Mutating a helical minibinder against a Sciscionella DUF6292 protein

The surface under review is a set of strands, with neighbouring loops and short stretches of helix, on a DUF6292 family protein from Sciscionella. It mixes small and aromatic side chains with many acidic ones. All structures and binding effects here are model predictions, not experimental findings.

The target sequence, possibly one domain of the protein: MYNESDIDWLDWALRTYVHRVAAGFGLGPGATCCEVAELANAYIALATPAPHRPDREAALVWDQRYGWAFGIETYSGEDLLILAYHTEKLLPEPDAVVTFVKSVRAEPENYPTPADPPRFDTTTEELTSQLLTYLPVVG

The 77-residue starting binder: MTPEEARRLYERGERSLAFLQGRYAELEVELAIEVERALAAGLDPDDVEVVGEPRRELRAKRYMMKQIRKFLARMAQ

Co-folded model of the target and the binder:
């Protein structure tokens, strides 16, 4: 059956995964937003600012091409200055993302900058299949 | 439009126009509800010093609405 349900399934699976990542920071679903447009992408509003910029709010962003990235907000959350990319996996375990943020906050120079971002060539079908590993048993 | 055509449009981003316009409208409604609730509670919804969960919800919605606007603007060119 070829219909928009495949897109809705990706959208649901992405939200489920992102909610689990946010829970690792003690954050509920309201701190997140996910959208599947040209590419799948997501945002998590972090509660704690970066140590080097205590006057700026911090966030995690994820997209299908670059994976997770940690950044600080420049204005009302409209633009983000990316400080570091998680380079190892497109869809790391939620606790690995928590570890990534802790490490970036402690030693930001150890992570790739925007001039050297990772690149993933994951198709939408591959992305959906990988996200299924994070679905709860009951649904 | 057939399901196969819809999938091809999605994969090329073309299916996204009407879908994203609808998603943007939904986010606008959700944001307006949060603003109305803040006003009913005696809070200033435009005060950037409002901290905690309501502030994070605003940030997340505003970020995603901007991504949608950027995509829609590109499609109009």
């Amino acid at each position: 059956m070829y219909n928009e349900s495949d897109i809705d399934w990706l959208d649901w699976a992405l939200r489920t995964y992102v909610h689990r990542v946010a829970a690792g920071f003690g954050l509920g679903p309201g701190a997140t937003c996910c959208e599947v447009a040209e590419l799948a992408n997501a945002y998590i509003a972090l509660a704690t600012p970066a140590p080097h910029r205590p006057d700026r709010e911090a966030a995690l962003v994820w997209d299908q091409r670059y994976g997770w990235a940690f950044g600080i907000e420049t204005y009302s959350g409209e633009d983000l200055l990316i400080l570091a990319y998680h380079t190892e996996k497109l869809l790391p375990e939620p606790d690995a993302v928590v570890t990534f943020v802790k490490s970036v906050r402690a030693e930001p120079e150890n992570y790739p900058t925007p001039a050297d971002p990772p690149r993933f060539d994951t198709t939408t079908e591959e992305l959906t299949s990988q996200l299924l590993t994070y679905l709860p048993v009951v649904g | 439009m057939t399901p196969e055509e819809a999938r091809r449009l999605y994969e090329r981003g073309e299916r996204s126009l009407a879908f994203l316009q609808g998603r943007y409208a939904e986010l606008e409604v959700e944001l307006a509800i949060e603003v109305e609730r803040a006003l009913a509670a005696g809070l200033d919804p435009d005060d950037v010093e409002v901290v905690g969960e309501p502030r994070r919800e605003l940030r997340a919605k505003r970020y995603m609405m901007k991504q949608i606007r950027k995509f829609l603007a590109r499609m109009a060119q």

Each step mutates the reference, meaning the best design so far, and is compared with it. The first reference is the starting binder, which the model cannot place reliably on the target.

The first step is R to I at position 59, in the binder's second helix, where no contacts can yet be assigned. The mutation is expected to weaken binding and is dropped. The variant has no reliable placement either, so the comparison is uncertain and no contact explains it.

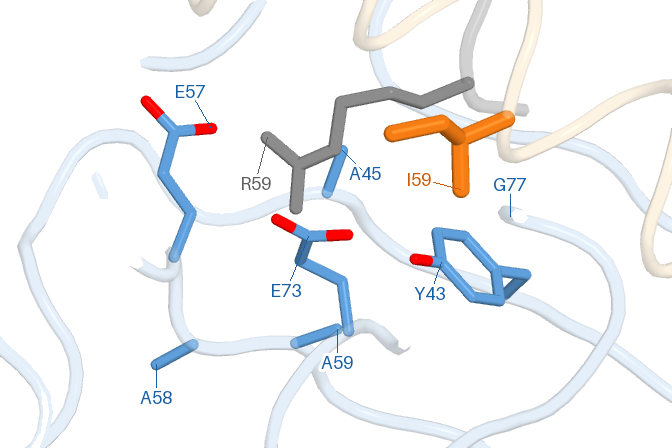
R to I at position 59 near target Y43, A45, E57 and E73, with the old side chain gray, the new one orange and target residues blue. Only one of the repeated predictions is pictured each time, with dashes for its possible hydrogen bonds; the text follows the consensus of the predictions, so the two can differ.

Next come Y to N at position 63 and I to W at position 68, both in the second helix and without known partners. With these introduced, predicted binding improves greatly, and the variant becomes the reference. It now has a defined pose, with N63 against the target's C33 and Y43 and W68 against its E35, all strand residues. Neither mutation can be credited alone.

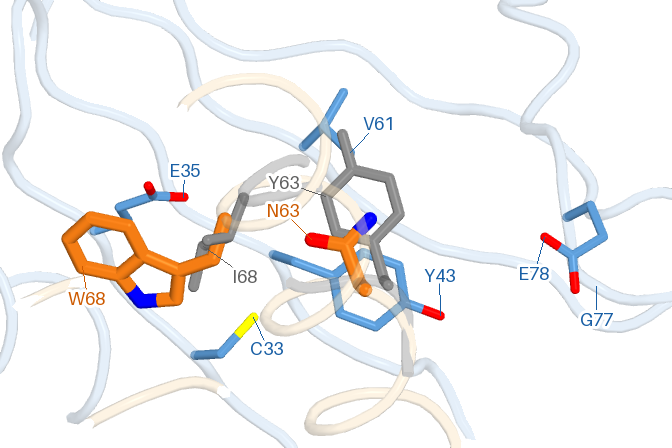
Y to N at position 63 and I to W at position 68, with target C33, E35 and Y43.

The following step pairs L to F at position 9 with A to G at position 60. L9, in the first helix, touches target I7 and A37, while A60, in the second, rests on target A31, T32 and Y43. The binder is now predicted to bind far less readily, and both mutations are discarded. The defined pose disappears. Phenylalanine may be too bulky, or glycine may remove packing and loosen the helix.

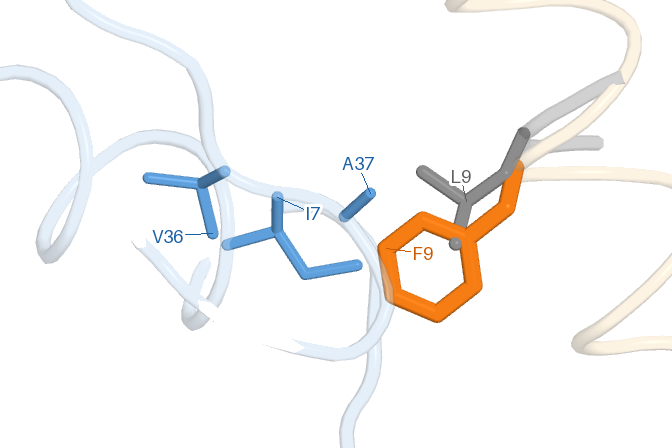
L to F at position 9, with target I7, V36 and A37.

R to K at position 8 is then combined with A to L at position 60. R8 lies against target E4, and A60 against A31, T32 and Y43. Here computed affinity falls steeply, and the reference stays. Again no pose is dependable. Since lysine keeps the charge, leucine crowding a tight space is the likelier cause, though it is not tested alone.

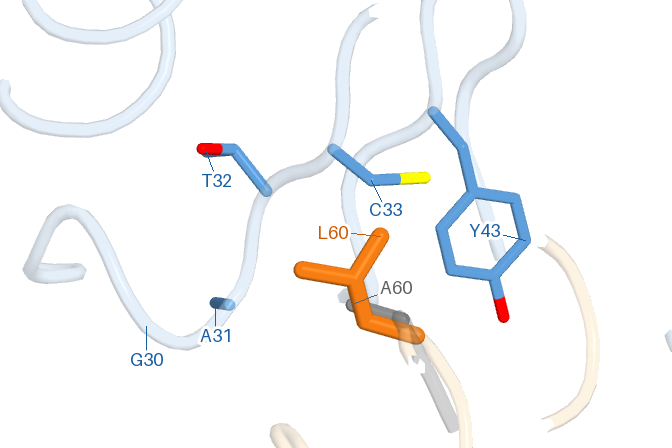
A to L at position 60, laid onto the earlier design's pose, with target A31, T32 and Y43.

N to Y at position 63 restores the starting residue where asparagine touches target C33 and Y43. Modelled in complex, this variant appears a much stronger binder and becomes the reference. Y63 lies against target Y43 and V61, suggesting that a broad ring covers this patch better than a short amide. Elsewhere, binder R12 gains a hydrogen bond to the backbone of target V36 and binder M64 reaches target N41, while some other contacts lapse.

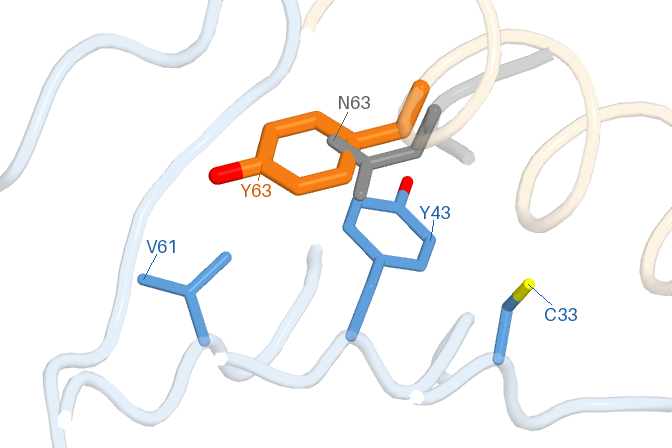
N to Y at position 63, with target C33, Y43 and V61.

The next step makes P to I at position 54 and W to I at position 68. P54, in the second helix, has no steady target contact, whereas W68 hydrogen bonds to target E35 and lies against E35 and A37. The pair is expected to improve binding and is carried forward. I54 also makes no steady contact, and I68 touches only E35. In the first helix, R12 gains a salt bridge to target E4, S16 hydrogen bonds to target E35, and L9 trades target E38 for Y2. Removing proline, which lacks a backbone hydrogen to donate, may steady the helix, but this step cannot separate the two mutations.

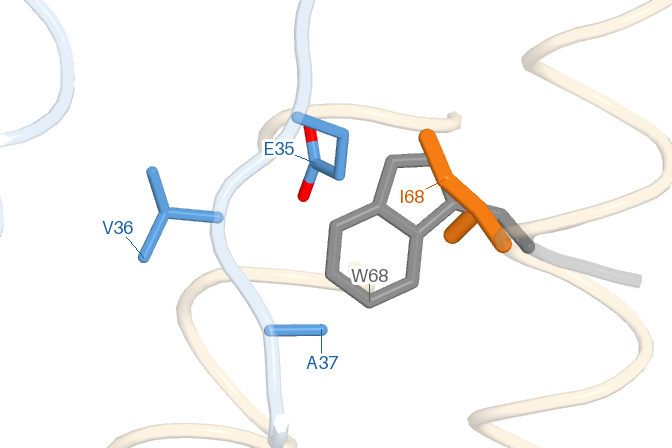
W to I at position 68, with target E35, V36 and A37.

R to Q at position 62 alters a second-helix residue that leans on the target's loop residue E78. With it, no real change in binding is predicted, and the reference stands. Glutamine has no steady partner, so the arginine's contact probably contributes little.

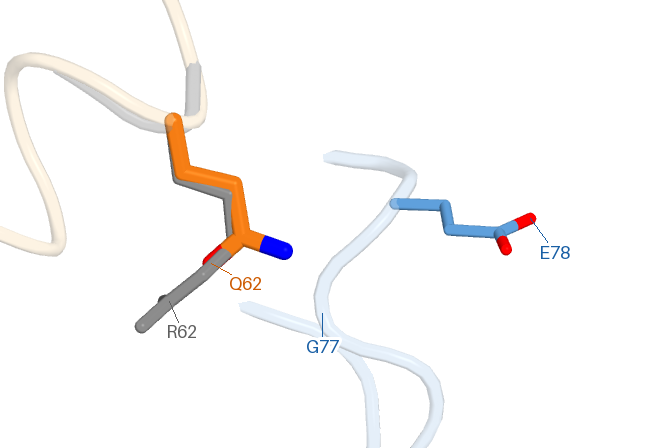
R to Q at position 62, with target G77 and E78.

E to I at position 4 comes with K to E at position 66. Binder E4 has no steady contact, while K66 touches target E78 and forms a salt bridge with D79. The modelled variant binds about as before and is not kept. I4 stays clear of the target, and E66 sits beside the like charge of E78. Binder K70 takes up a bridge to D79, which may offset the loss.

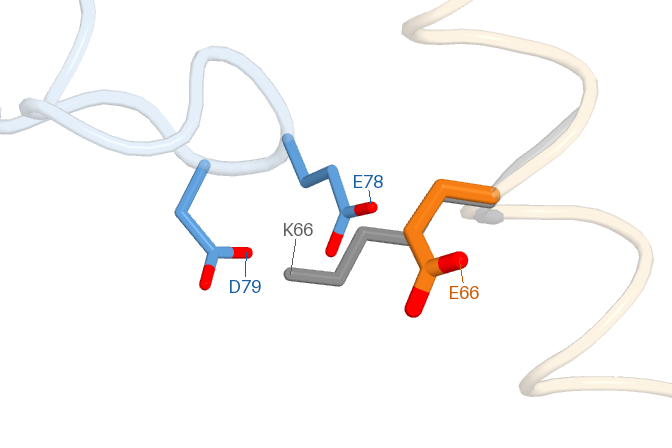
K to E at position 66, with target E78 and D79.

Q to Y at position 67 replaces a second-helix residue that only grazes target N41. Predicted affinity is about preserved, leaving the reference unchanged. Y67 contacts target E35 and N41 and hydrogen bonds to the backbone of L39. However, binder M64 loses target N41 and L9 loses target Y2, so gains and losses may cancel.

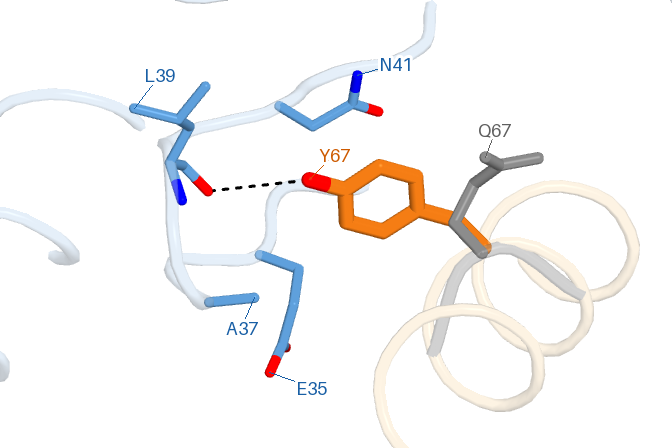
Q to Y at position 67, with target E35, L39 and N41.

Two first-helix mutations follow, R to E at position 8 and E to M at position 30. R8 hydrogen bonds to the backbone of target Y2, and E30 has no steady partner. In the model this variant seems no different as a binder and is set aside. E8 only brushes Y2 and M30 makes no lasting contact, suggesting that the hydrogen bond is dispensable.

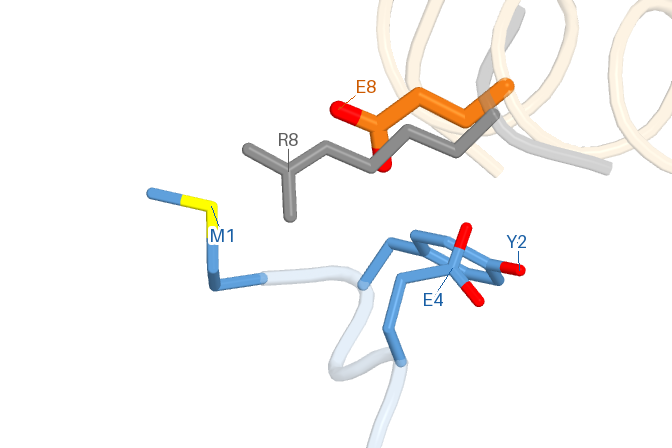
R to E at position 8, with target M1, Y2 and E4.

R to F at position 56 is paired with E to G at position 57, in the second helix. R56 lies across target L27, A45 and A47, and binder E57 touches target G30. The pair is expected to weaken binding severely and is dropped. F56 keeps those partners and adds A31, and G57 forms a backbone hydrogen bond with G30. Yet the pose shifts, and despite new contacts the first helix loses the R12 bridge to target E4 and the hold of L9 on target Y2 and A37. Either a rigid ring or a flexible glycine could be responsible.

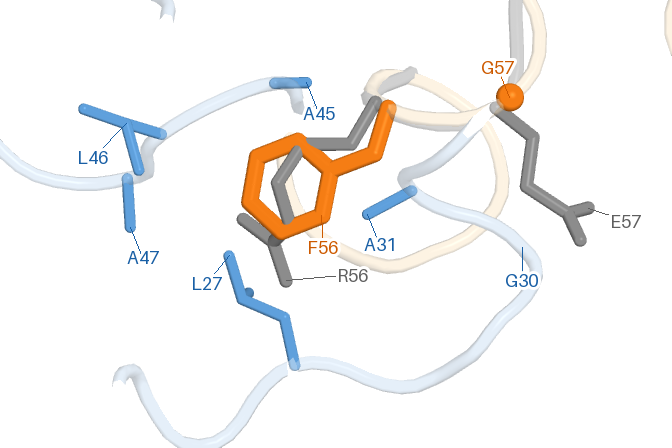
R to F at position 56 and E to G at position 57, with target L27, G30, A31, A45 and A47.

Y to E at position 63 changes the residue covering target Y43 and V61. With this mutation, predicted binding is heavily impaired, so tyrosine stays. E63 retains Y43 but not V61, and binder R12, S16 and L20 lose contacts with target E4, E35 and C33 respectively. Like asparagine, glutamate seems too small and polar here, and it brings negative charge to an acidic surface.

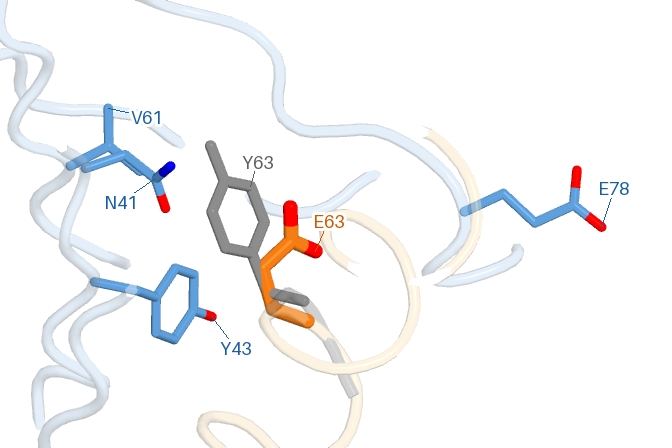
Y to E at position 63, with target N41, Y43, V61 and E78.

E to R at position 5 affects a first-helix residue touching target Y2. The binder is predicted to bind much as before, and the mutation is not retained. R5 moves onto target I7, while L9 loses Y2 and R12 loses its bridge to target E4. Contacts at this end appear able to rearrange at little cost.

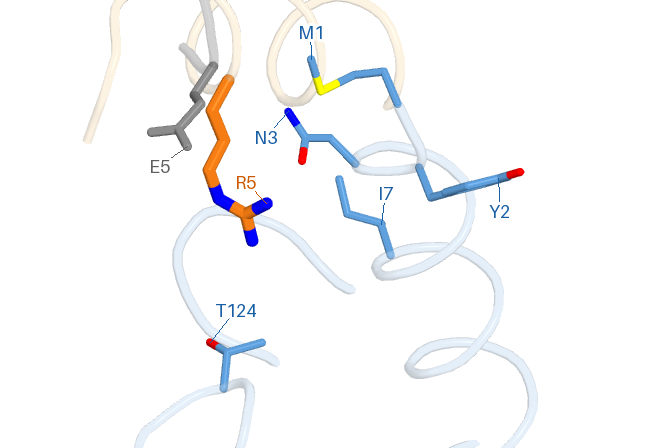
E to R at position 5, with target Y2 and I7.

Y to W at position 63 again replaces the ring over target Y43 and V61. Computed affinity holds about level, and the reference remains. W63 touches the same partners, supporting the inference that aromatic coverage matters more than the tyrosine hydroxyl.

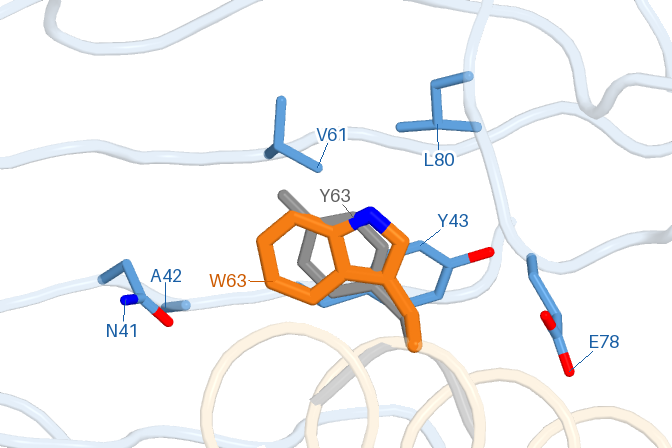
Y to W at position 63, with target Y43, V61 and L80.

R to F at position 59 replaces an arginine that lies against target A45 and E57, forms salt bridges with target E57 and E73, and hydrogen bonds to the backbones of L46 and A58. The modelled variant appears a far weaker binder and is discarded. F59 touches both glutamates but supplies neither positive charge nor side-chain hydrogen bonds, which probably explains the loss.

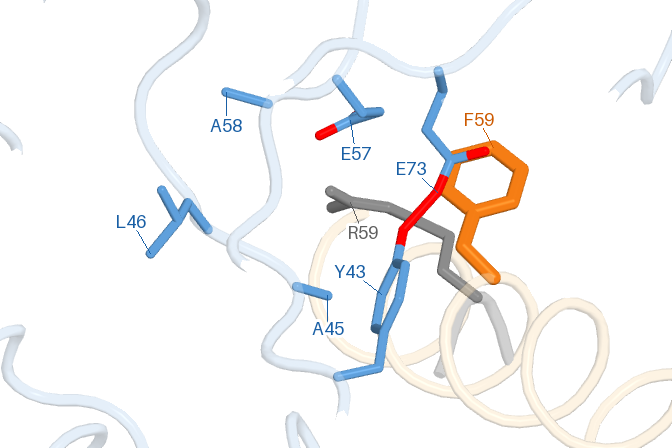
R to F at position 59, with target A45, L46, E57, A58 and E73.

R to Y at position 59 is combined with A to M at position 60. R59 holds the polar network just described, and A60 rests on target T32 and Y43. These mutations are expected to weaken binding greatly and are dropped. The model no longer settles on a pose. Loss of the charge, crowding by methionine or both could account for it.

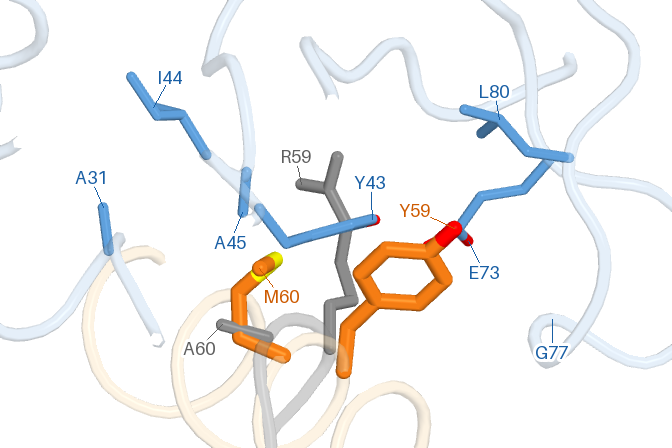
R to Y at position 59 and A to M at position 60, laid onto the earlier design's pose, with target A31, Y43, A45 and E73.

The best design overall is the reference set by the mutations at positions 54 and 68: MTPEEARRLYERGERSLAFLQGRYAELEVELAIEVERALAAGLDPDDVEVVGEIRRELRAKRYMMKQIRKFLARMAQ

It has a confidently modelled interface and far better predicted binding than the start. Because positions 63 and 68 return to their original residues, the only net mutation is P to I at position 54. That residue makes no steady target contact, so its benefit probably comes through the shape or stability of the second helix.

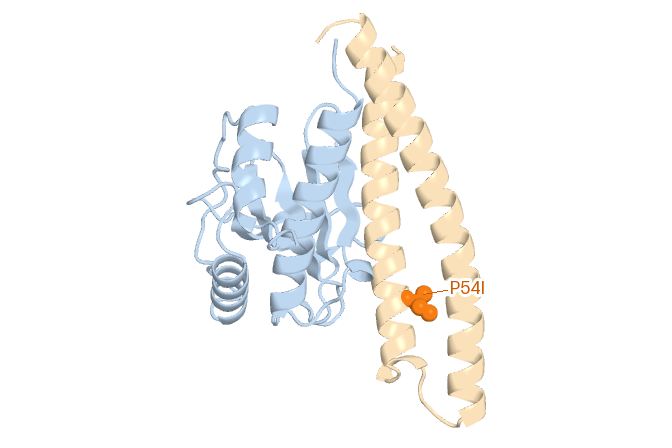
The whole final complex, with the target pale blue, the binder pale orange and the side chain that differs from the start as orange spheres.

For this target, the predictions favor a second helix without proline at 54, arginine at 59 to engage target E57 and E73, and tyrosine or tryptophan at 63 over target Y43 and V61. They also favor keeping alanine at 60, L9, R56 and binder E57, although these are only mutated in pairs. Binder M64 spans the target's strands, and R12 and R15 meet its acidic N-terminal helix, but none is tested directly. Positions 5, 8, 62, 66 and 67 tolerate the mutations tried, even charge reversals at 5, 8 and 66. The predictions argue against uncharged side chains at 59, short polar or acidic ones at 63, and probably glycine or bulk at 60.